# Substitutions at the interface of an antibody Fv and a DUF1902 protein

The target is a bacterial DUF1902 domain-containing protein, and the sequence used may be one domain of it. Its binding site combines an acidic region of strands and loops with a helical face bearing lysines, carboxylates and nonpolar side chains.

Target sequence: MLIGKELHIDVFWDEEACVWVATSEDVPGLVTEADTQEDLMKKLRVMLPELLELNGVHIGREIPIEVSSKRKELLHLALAC

Starting Fv: VH: EVQLQESGPSLVKPSQTLSLTCSVTGDSITRGRQSWIRKFPGNKLEYMGYISGKDRIHYHPSLKSRISITRDTSKNQHYLQLSSVTTEDTATYYCANNKGAYWGEGTLVTVSA VL: DIVLTQSPATLSVTPGDSVSLSCRASQSVEDFLHWYQQKSHESPRLLIKYATTLESGIPSRFSGSGSGTDFTLSINSVETEDFGMYFCQQDLLLPITFGGGTKLEIK

Predicted structure:
């Protein structure tokens, strides 16, 4: 990839709703959610081309993306005593 | 056990606002999506919209100017408001959560002069 | 909007028959296709999620297959309690949409 410009997708776990959420400052209007990151990626593959075309971005045969995922949680220790 | 129950008027006049409440027991409405679906005469289902965590909202585009879905987590209730109703809004209204795993019993709302 | 087309509109069978209900999407929904049953005077009940996964508590005579645009709900040896409406639903893209339904009725 000679240019190095990628769409950056921010993914986070919404602990209250128990879903993965995807947003991006590079893709206006992108907000979607899914139970797993695999399902989220399936949605992103369909949504990103559509949103880019709606935003007037002329897309080629490839859309390079970088996905950064964050999850915060409490580890509950199951001690025998 | 999770239980959902719709409540509100069964008869609404055209141009008024339809207001329904979904009362949820057995789980918190902060988990997953809280949805409204309606079934028209003739067995046609329409997914009206949902509210999710951090008040993320989706509305069906055809309803976007007339619909409001809100929630009150302290009462464990979520709400549907549909303004400017017509006879075409006559349907059985359901609330649902957790991607359709739990549905209310449904409430028939008739819009008639 | 993704249009889901269910066929046949009505399917008349005798208990013990095995049947297949079709759902076709106007564009690929991958495996984001779910099946619901609605009996008279009841709320819809989720049967199959993600095209093939049987929901907990649903009898094993129900199964789902397909991906992309063509999906099938199969009922092996229909029981009297199975008569009613069946709907497919996709949630890959917004708006979330339902099919028009298939009525399974006693012959």
């Amino acid at each position: 990839m000679l240019i190095g410009k990628e769409l950056h997708i921010d993914v986070f776990w919404d602990e209250e709703a128990c879903v993965w959420v995807a947003t991006s400052e590079d893709v206006p209007g992108l907000v979607t959610e899914a139970d797993t990151q695999e399902d989220l990626m399936k949605k992103l593959r369909v949504m990103l081309p559509e949103l880019l075309e709606l935003n007037g971005v002329h897309i080629g045969r490839e859309i390079p993306i970088e996905v950064s995922s964050k999850r915060k949680e409490l580890l509950h220790l199951a001690l025998a005593c | 056990e999770v239980q959902l129950q719709e409540s509100g008027p069964s008869l609404v006049k055209p141009s008024q606002t339809l207001s329904l409440t979904c009362s949820v027991t057995g789980d918190s409405i902060t988990r997953g999506r809280q949805s409204w679906i309606r079934k028209f005469p003739g067995n046609k289902l329409e997914y009206m919209g949902y509210i999710s965590g951090k008040d993320r909202i989706h509305y069906h585009p055809s309803l976007k100017s007339r619909i409001s879905i809100t929630r009150d987590t302290s009462k464990n209730q979520h709400y549907l408001q549909l303004s400017s109703v017509t006879t075409e809004d006559t349907a059985t209204y359901y609330c649902a959560n957790n991607k359709g795993a739990y549905w209310g019993e449904g409430t028939l709302v008739t819009v008639s002069a | 909007d993704i249009v889901l087309t269910q066929s046949p509109a009505t399917l008349s069978v005798t208990p013990g028959d095995s049947v297949s209900l079709s759902c076709r999407a106007s564009q690929s929904v991958e495996d984001f296709l779910h099946w619901y049953q609605q009996k008279s005077h009841e709320s819809p009940r989720l049967l199959i999620k993600y095209a093939t996964t049987l929901e907990s508590g649903i009898p094993s005579r129900f199964s789902g297959s397909g991906s992309g645009t063509d999906f099938t709900l199969s009922i092996n040896s229909v029981e009297t309690e199975d008569f009613g409406m069946y709907f497919c639903q996709q949630d890959l893209l917004l708006p979330i949409t339902f099919g028009g339904g298939t009525k399974l009725e006693i012959k």

All structures, and every gain, loss or lack of change reported here, are computational estimates rather than measurements. Binder residues carry the prefix H: (heavy chain) or L: (light chain), and unprefixed residues belong to the target. Numbering is sequential along each chain. Each round modifies the baseline, the best design so far.

At the start, the heavy chain meets the acidic region, including Asp14, Glu33 and Asp35. The light chain lies against the helix from Asp39 to Glu50.

## The helical face and the acidic strands

In round 1, for L:Phe32→Lys, predicted binding is much lower. The original CDR-L1 phenylalanine rests against Asp39, Lys42 and Lys43, whereas the variant cannot be placed reliably on the target. Lysine probably sacrifices aromatic packing while bringing positive charge close to two target lysines.

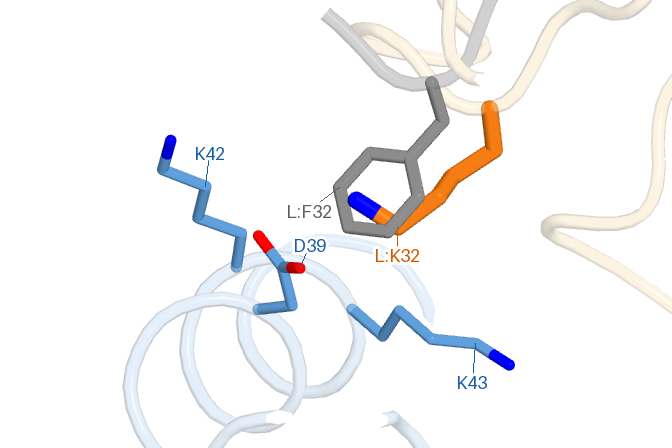
L:Phe32→Lys beside Asp39, Lys42 and Lys43, with the old side chain in gray, the new one in orange and target residues in blue. Only one of the repeated predictions is pictured each time, with dashes for its possible hydrogen bonds; some don't hold up in repeat predictions, and the text doesn't count them.

Round 2 examines H:Ser52→Ile, which is predicted to reduce binding. In CDR-H2, serine's hydrogen bond to Glu33 gives way to packing against Thr32 and Glu33. The H:Lys54–Asp14 and H:Arg56–Glu33 salt bridges also disappear. New polar contacts from H:Thr30, H:Arg33 and H:Tyr50 apparently do not compensate, suggesting that a small hydroxyl group suits this charged network better than a branched hydrocarbon.

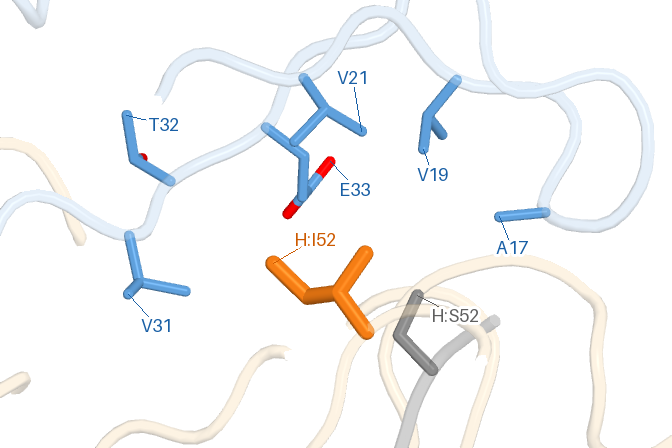
H:Ser52→Ile with Val31, Thr32, Glu33 and neighboring target residues.

Against the baseline, the L:Leu92→Trp variant of round 3 loses on predicted affinity. This CDR-L3 leucine contacts Lys43 and Val46, and tryptophan additionally reaches Lys42. Heavy-chain contacts rearrange: H:Thr30 leaves Glu16, the H:Gly32 backbone bond moves from Ala17 to Glu16, and H:Arg33 and H:Tyr50 replace H:Ser52 at Glu33. The bulky ring may shift how the whole Fv sits.

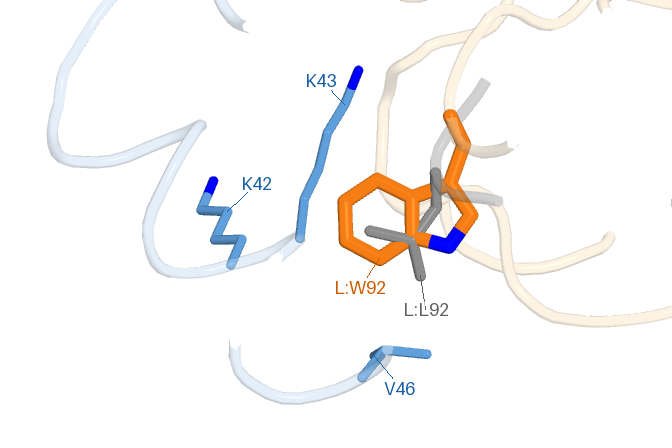
L:Leu92→Trp beside Lys42, Lys43 and Val46.

In round 4, for H:Arg31→Gln together with H:Tyr50→Thr, computed binding is much lower. The arginine only grazes Glu16, Ala17 and Cys18, and the tyrosine has no persistent target contact. The variant yields no dependable binding geometry. These sparse contacts do not explain the loss, and neither substitution can be blamed alone.

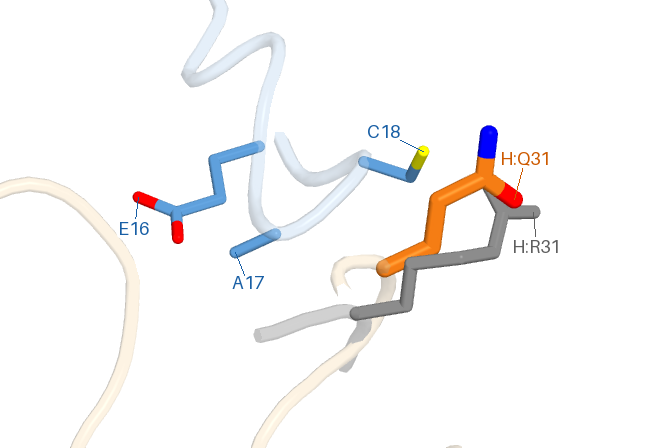
H:Arg31→Gln near Glu16, Ala17 and Cys18.

Round 5 tests L:Asp91→Trp, and the prediction is weaker binding. The CDR-L3 aspartate makes only marginal contact with Lys43, and the variant's placement is uncertain. There may be too little room for an indole ring, although the contacts do not establish this.

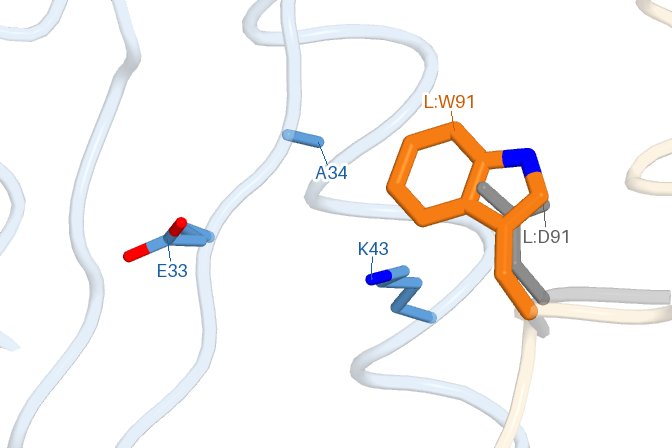
L:Asp91→Trp with Glu33, Ala34 and Lys43.

Relative to the baseline, the L:Leu92→Arg variant of round 6 loses heavily on modelled affinity. Leucine lies against Lys43 and Val46, but with arginine no reliable complex emerges. A positive charge plausibly fits poorly between a lysine and a nonpolar valine.

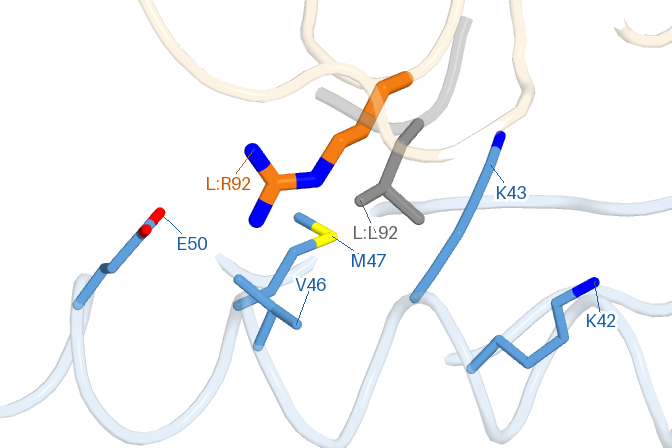
L:Leu92→Arg with Lys42, Lys43, Val46, Met47 and Glu50.

In round 7, for H:Arg56→Phe, expected binding is far lower. This CDR-H2 arginine forms salt bridges with both Asp14 and Glu33 while leaning on Val21. The variant has no well-defined placement, possibly because phenylalanine can pair with neither carboxylate.

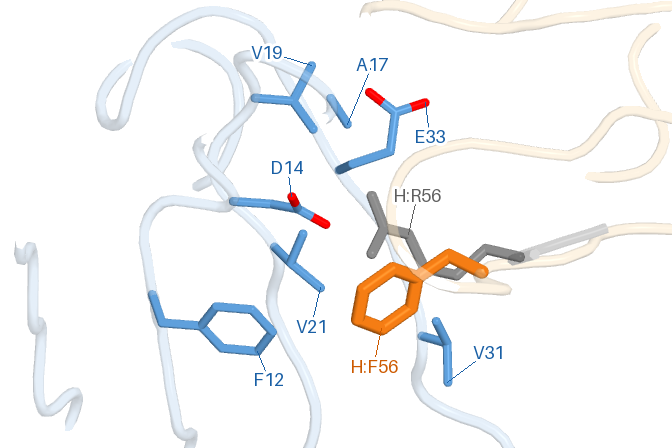
H:Arg56→Phe among target residues including Asp14, Val21 and Glu33.

Round 8, still working from the starting design, examines L:Leu92→Ile, which is predicted to enhance binding. Both isomers contact Lys43 and Val46, so the contacts alone do not explain the gain. Taken with the tryptophan and arginine results, it suggests a preference for a medium-sized aliphatic side chain, with the β-branched shape fitting better. The variant becomes the baseline.

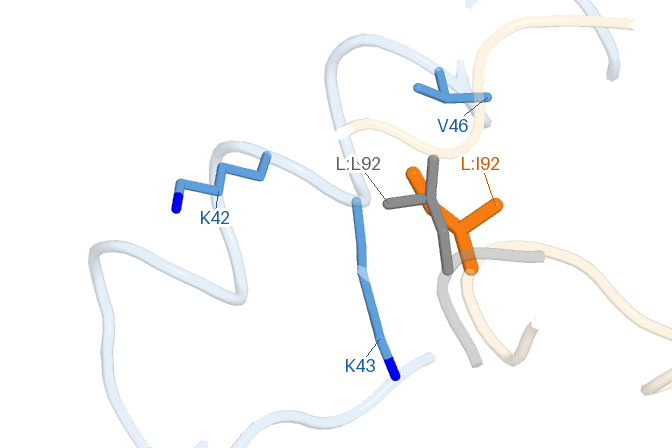
L:Leu92→Ile beside Lys42, Lys43 and Val46.

Against that baseline, the L:Glu30→Val variant of round 9 wins on predicted affinity. The CDR-L1 glutamate rests on Lys42, whereas valine only brushes Lys42 and Val46. Since direct contact does not grow, the benefit may come from removing a charge that forms no salt bridge with the target and adjoins L:Asp31. The substitution is carried forward.

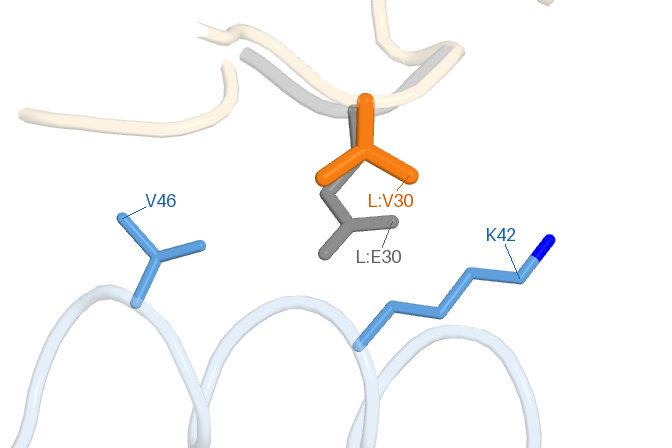
L:Glu30→Val near Lys42 and Val46.

## The acidic region and the interface periphery

In round 10, for H:Arg56→Phe on the updated baseline, predicted binding is again far lower. Phenylalanine preserves the packing that arginine now makes against Val21 and Val31, but forfeits the salt bridges to Asp14 and Glu33. The H:Thr30–Glu16 contact and the H:Ser52–Glu33 hydrogen bond are lost too. Nonpolar packing thus appears unable to replace charge pairing here.

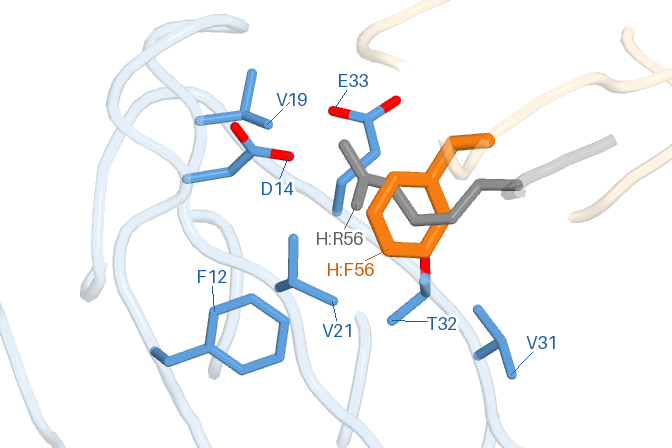
H:Arg56→Phe with Asp14, Val21, Val31, Glu33 and their neighbors.

Round 11 tests H:Ala101→Lys, and the prediction is essentially unchanged binding. Neither residue at this CDR-H3 position holds a contact with the target. A salt bridge appears elsewhere, between H:Arg71 and Glu16, without evident benefit, and the alanine stays.

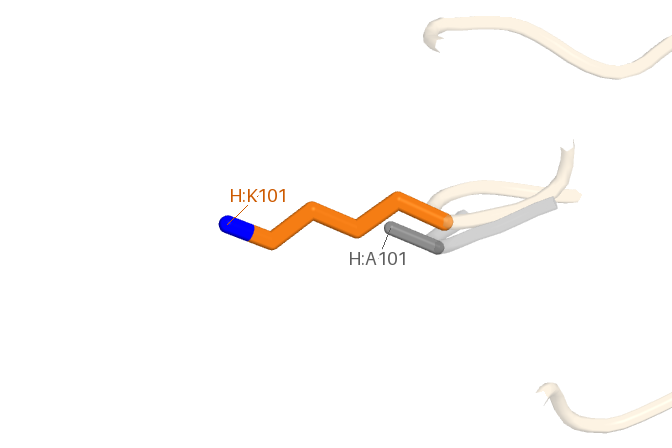
H:Ala101→Lys, with no target residue close enough to draw.

Compared with the baseline, the H:Arg31→Leu variant of round 12 loses on computed affinity. The CDR-H1 arginine skims Glu16, Ala17 and Cys18, while leucine makes no lasting contact. The loss occurs despite a new H:Arg71–Glu16 salt bridge and a backbone hydrogen bond from L:Asp91 to Lys43. Arginine may offer longer-range attraction to the acidic loop, an inference also compatible with round 4.

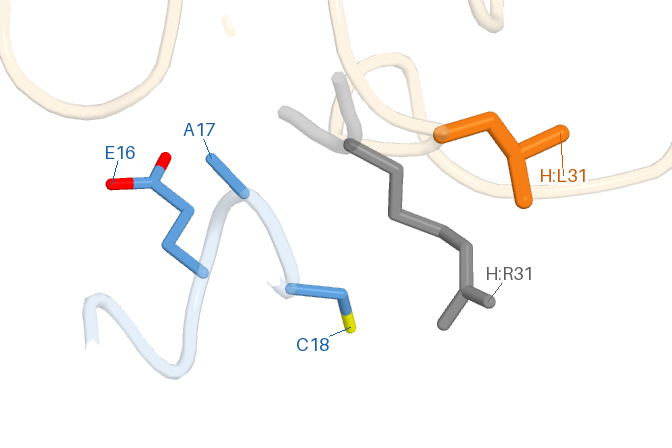
H:Arg31→Leu near Glu16, Ala17 and Cys18.

In round 13, for H:Lys54→Arg together with L:Leu94→Glu, predicted binding is higher. The CDR-H2 lysine, paired with Asp14 in the starting design, only grazes Glu16 in the current baseline. Arginine lies against Phe12 and Asp14 and forms salt bridges with Asp14 and Glu15, as suits its broad, flat guanidinium group. Neither L:Leu94 nor L:Glu94 contacts the target consistently. The contacts make arginine a plausible contributor, but the two substitutions are not tested separately. Both are carried forward.

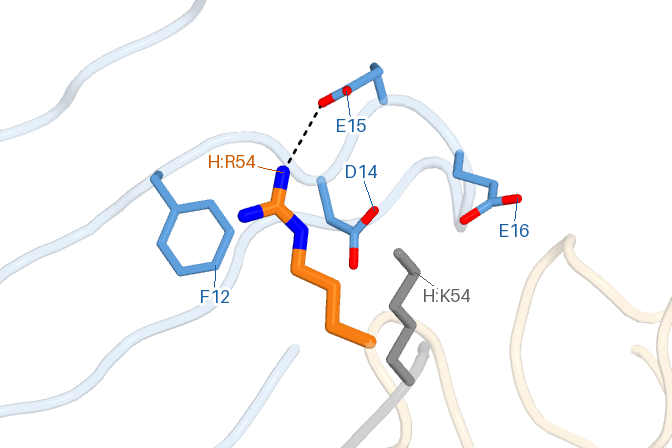
H:Lys54→Arg with Phe12, Asp14, Glu15 and Glu16.

Round 14 revisits H:Ala101→Lys on the new baseline, with no appreciable effect predicted. The position again has no stable target contact before or after, so the added charge is probably too distant to matter. It is not retained.

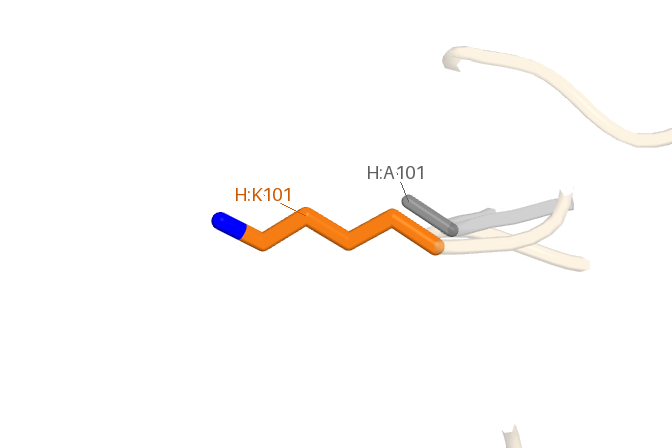
H:Ala101→Lys, with no target residue within drawing range.

Against the baseline, the L:Glu55→Leu variant of round 15 roughly ties on predicted affinity. Neither side chain at this CDR-L2 position engages the target consistently, which may explain why removing the charge matters so little. The baseline is kept.

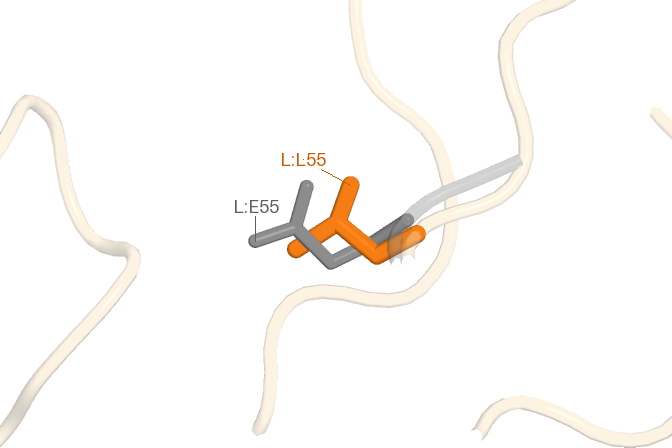
L:Glu55→Leu, with no target residue near enough to show.

## The assembled interface

The best design is the round 13 variant, carrying H:Lys54→Arg, L:Glu30→Val, L:Leu92→Ile and L:Leu94→Glu. Its predicted binding is far better than that of the starting Fv, and its interface is modelled with moderate confidence.

Final Fv: VH: EVQLQESGPSLVKPSQTLSLTCSVTGDSITRGRQSWIRKFPGNKLEYMGYISGRDRIHYHPSLKSRISITRDTSKNQHYLQLSSVTTEDTATYYCANNKGAYWGEGTLVTVSA VL: DIVLTQSPATLSVTPGDSVSLSCRASQSVVDFLHWYQQKSHESPRLLIKYATTLESGIPSRFSGSGSGTDFTLSINSVETEDFGMYFCQQDILEPITFGGGTKLEIK

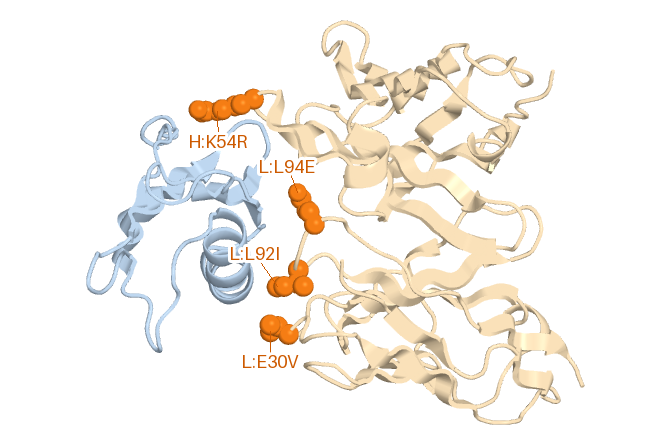
The whole final complex, with the target in pale blue, the binder in pale orange and side chains that differ from the start as orange spheres.

At the acidic region, the predictions favor positive side chains within reach of carboxylates: H:Arg56 at Asp14 and Glu33, and probably H:Arg54 at Asp14 and Glu15. They also favor a small hydrogen-bonding residue at H:52 and keeping H:Arg31 near the Glu16 loop. The H:Lys99–Asp35 salt bridge and the H:Gly32–Ala17 backbone bond appear in both the starting and final models, though neither position is varied.

On the helix, the predictions favor nonpolar packing, with aromatic L:Phe32 against Asp39, Lys42 and Lys43, and compact L:Ile92 against Lys43 and Val46. Valine is preferred to glutamate at L:30. The untested L:Leu93 extends the packing to Met47 and Glu50, while L:Asp31 pairs with Lys42 and L:Gln27 hydrogen-bonds to Glu50.

The predictions disfavor positive charge at L:32 or L:92, tryptophan at L:91 or L:92, and hydrophobic replacements for H:Arg31, H:Ser52 or H:Arg56. Changing the charge at the noncontacting positions H:101 and L:55 offers no expected gain.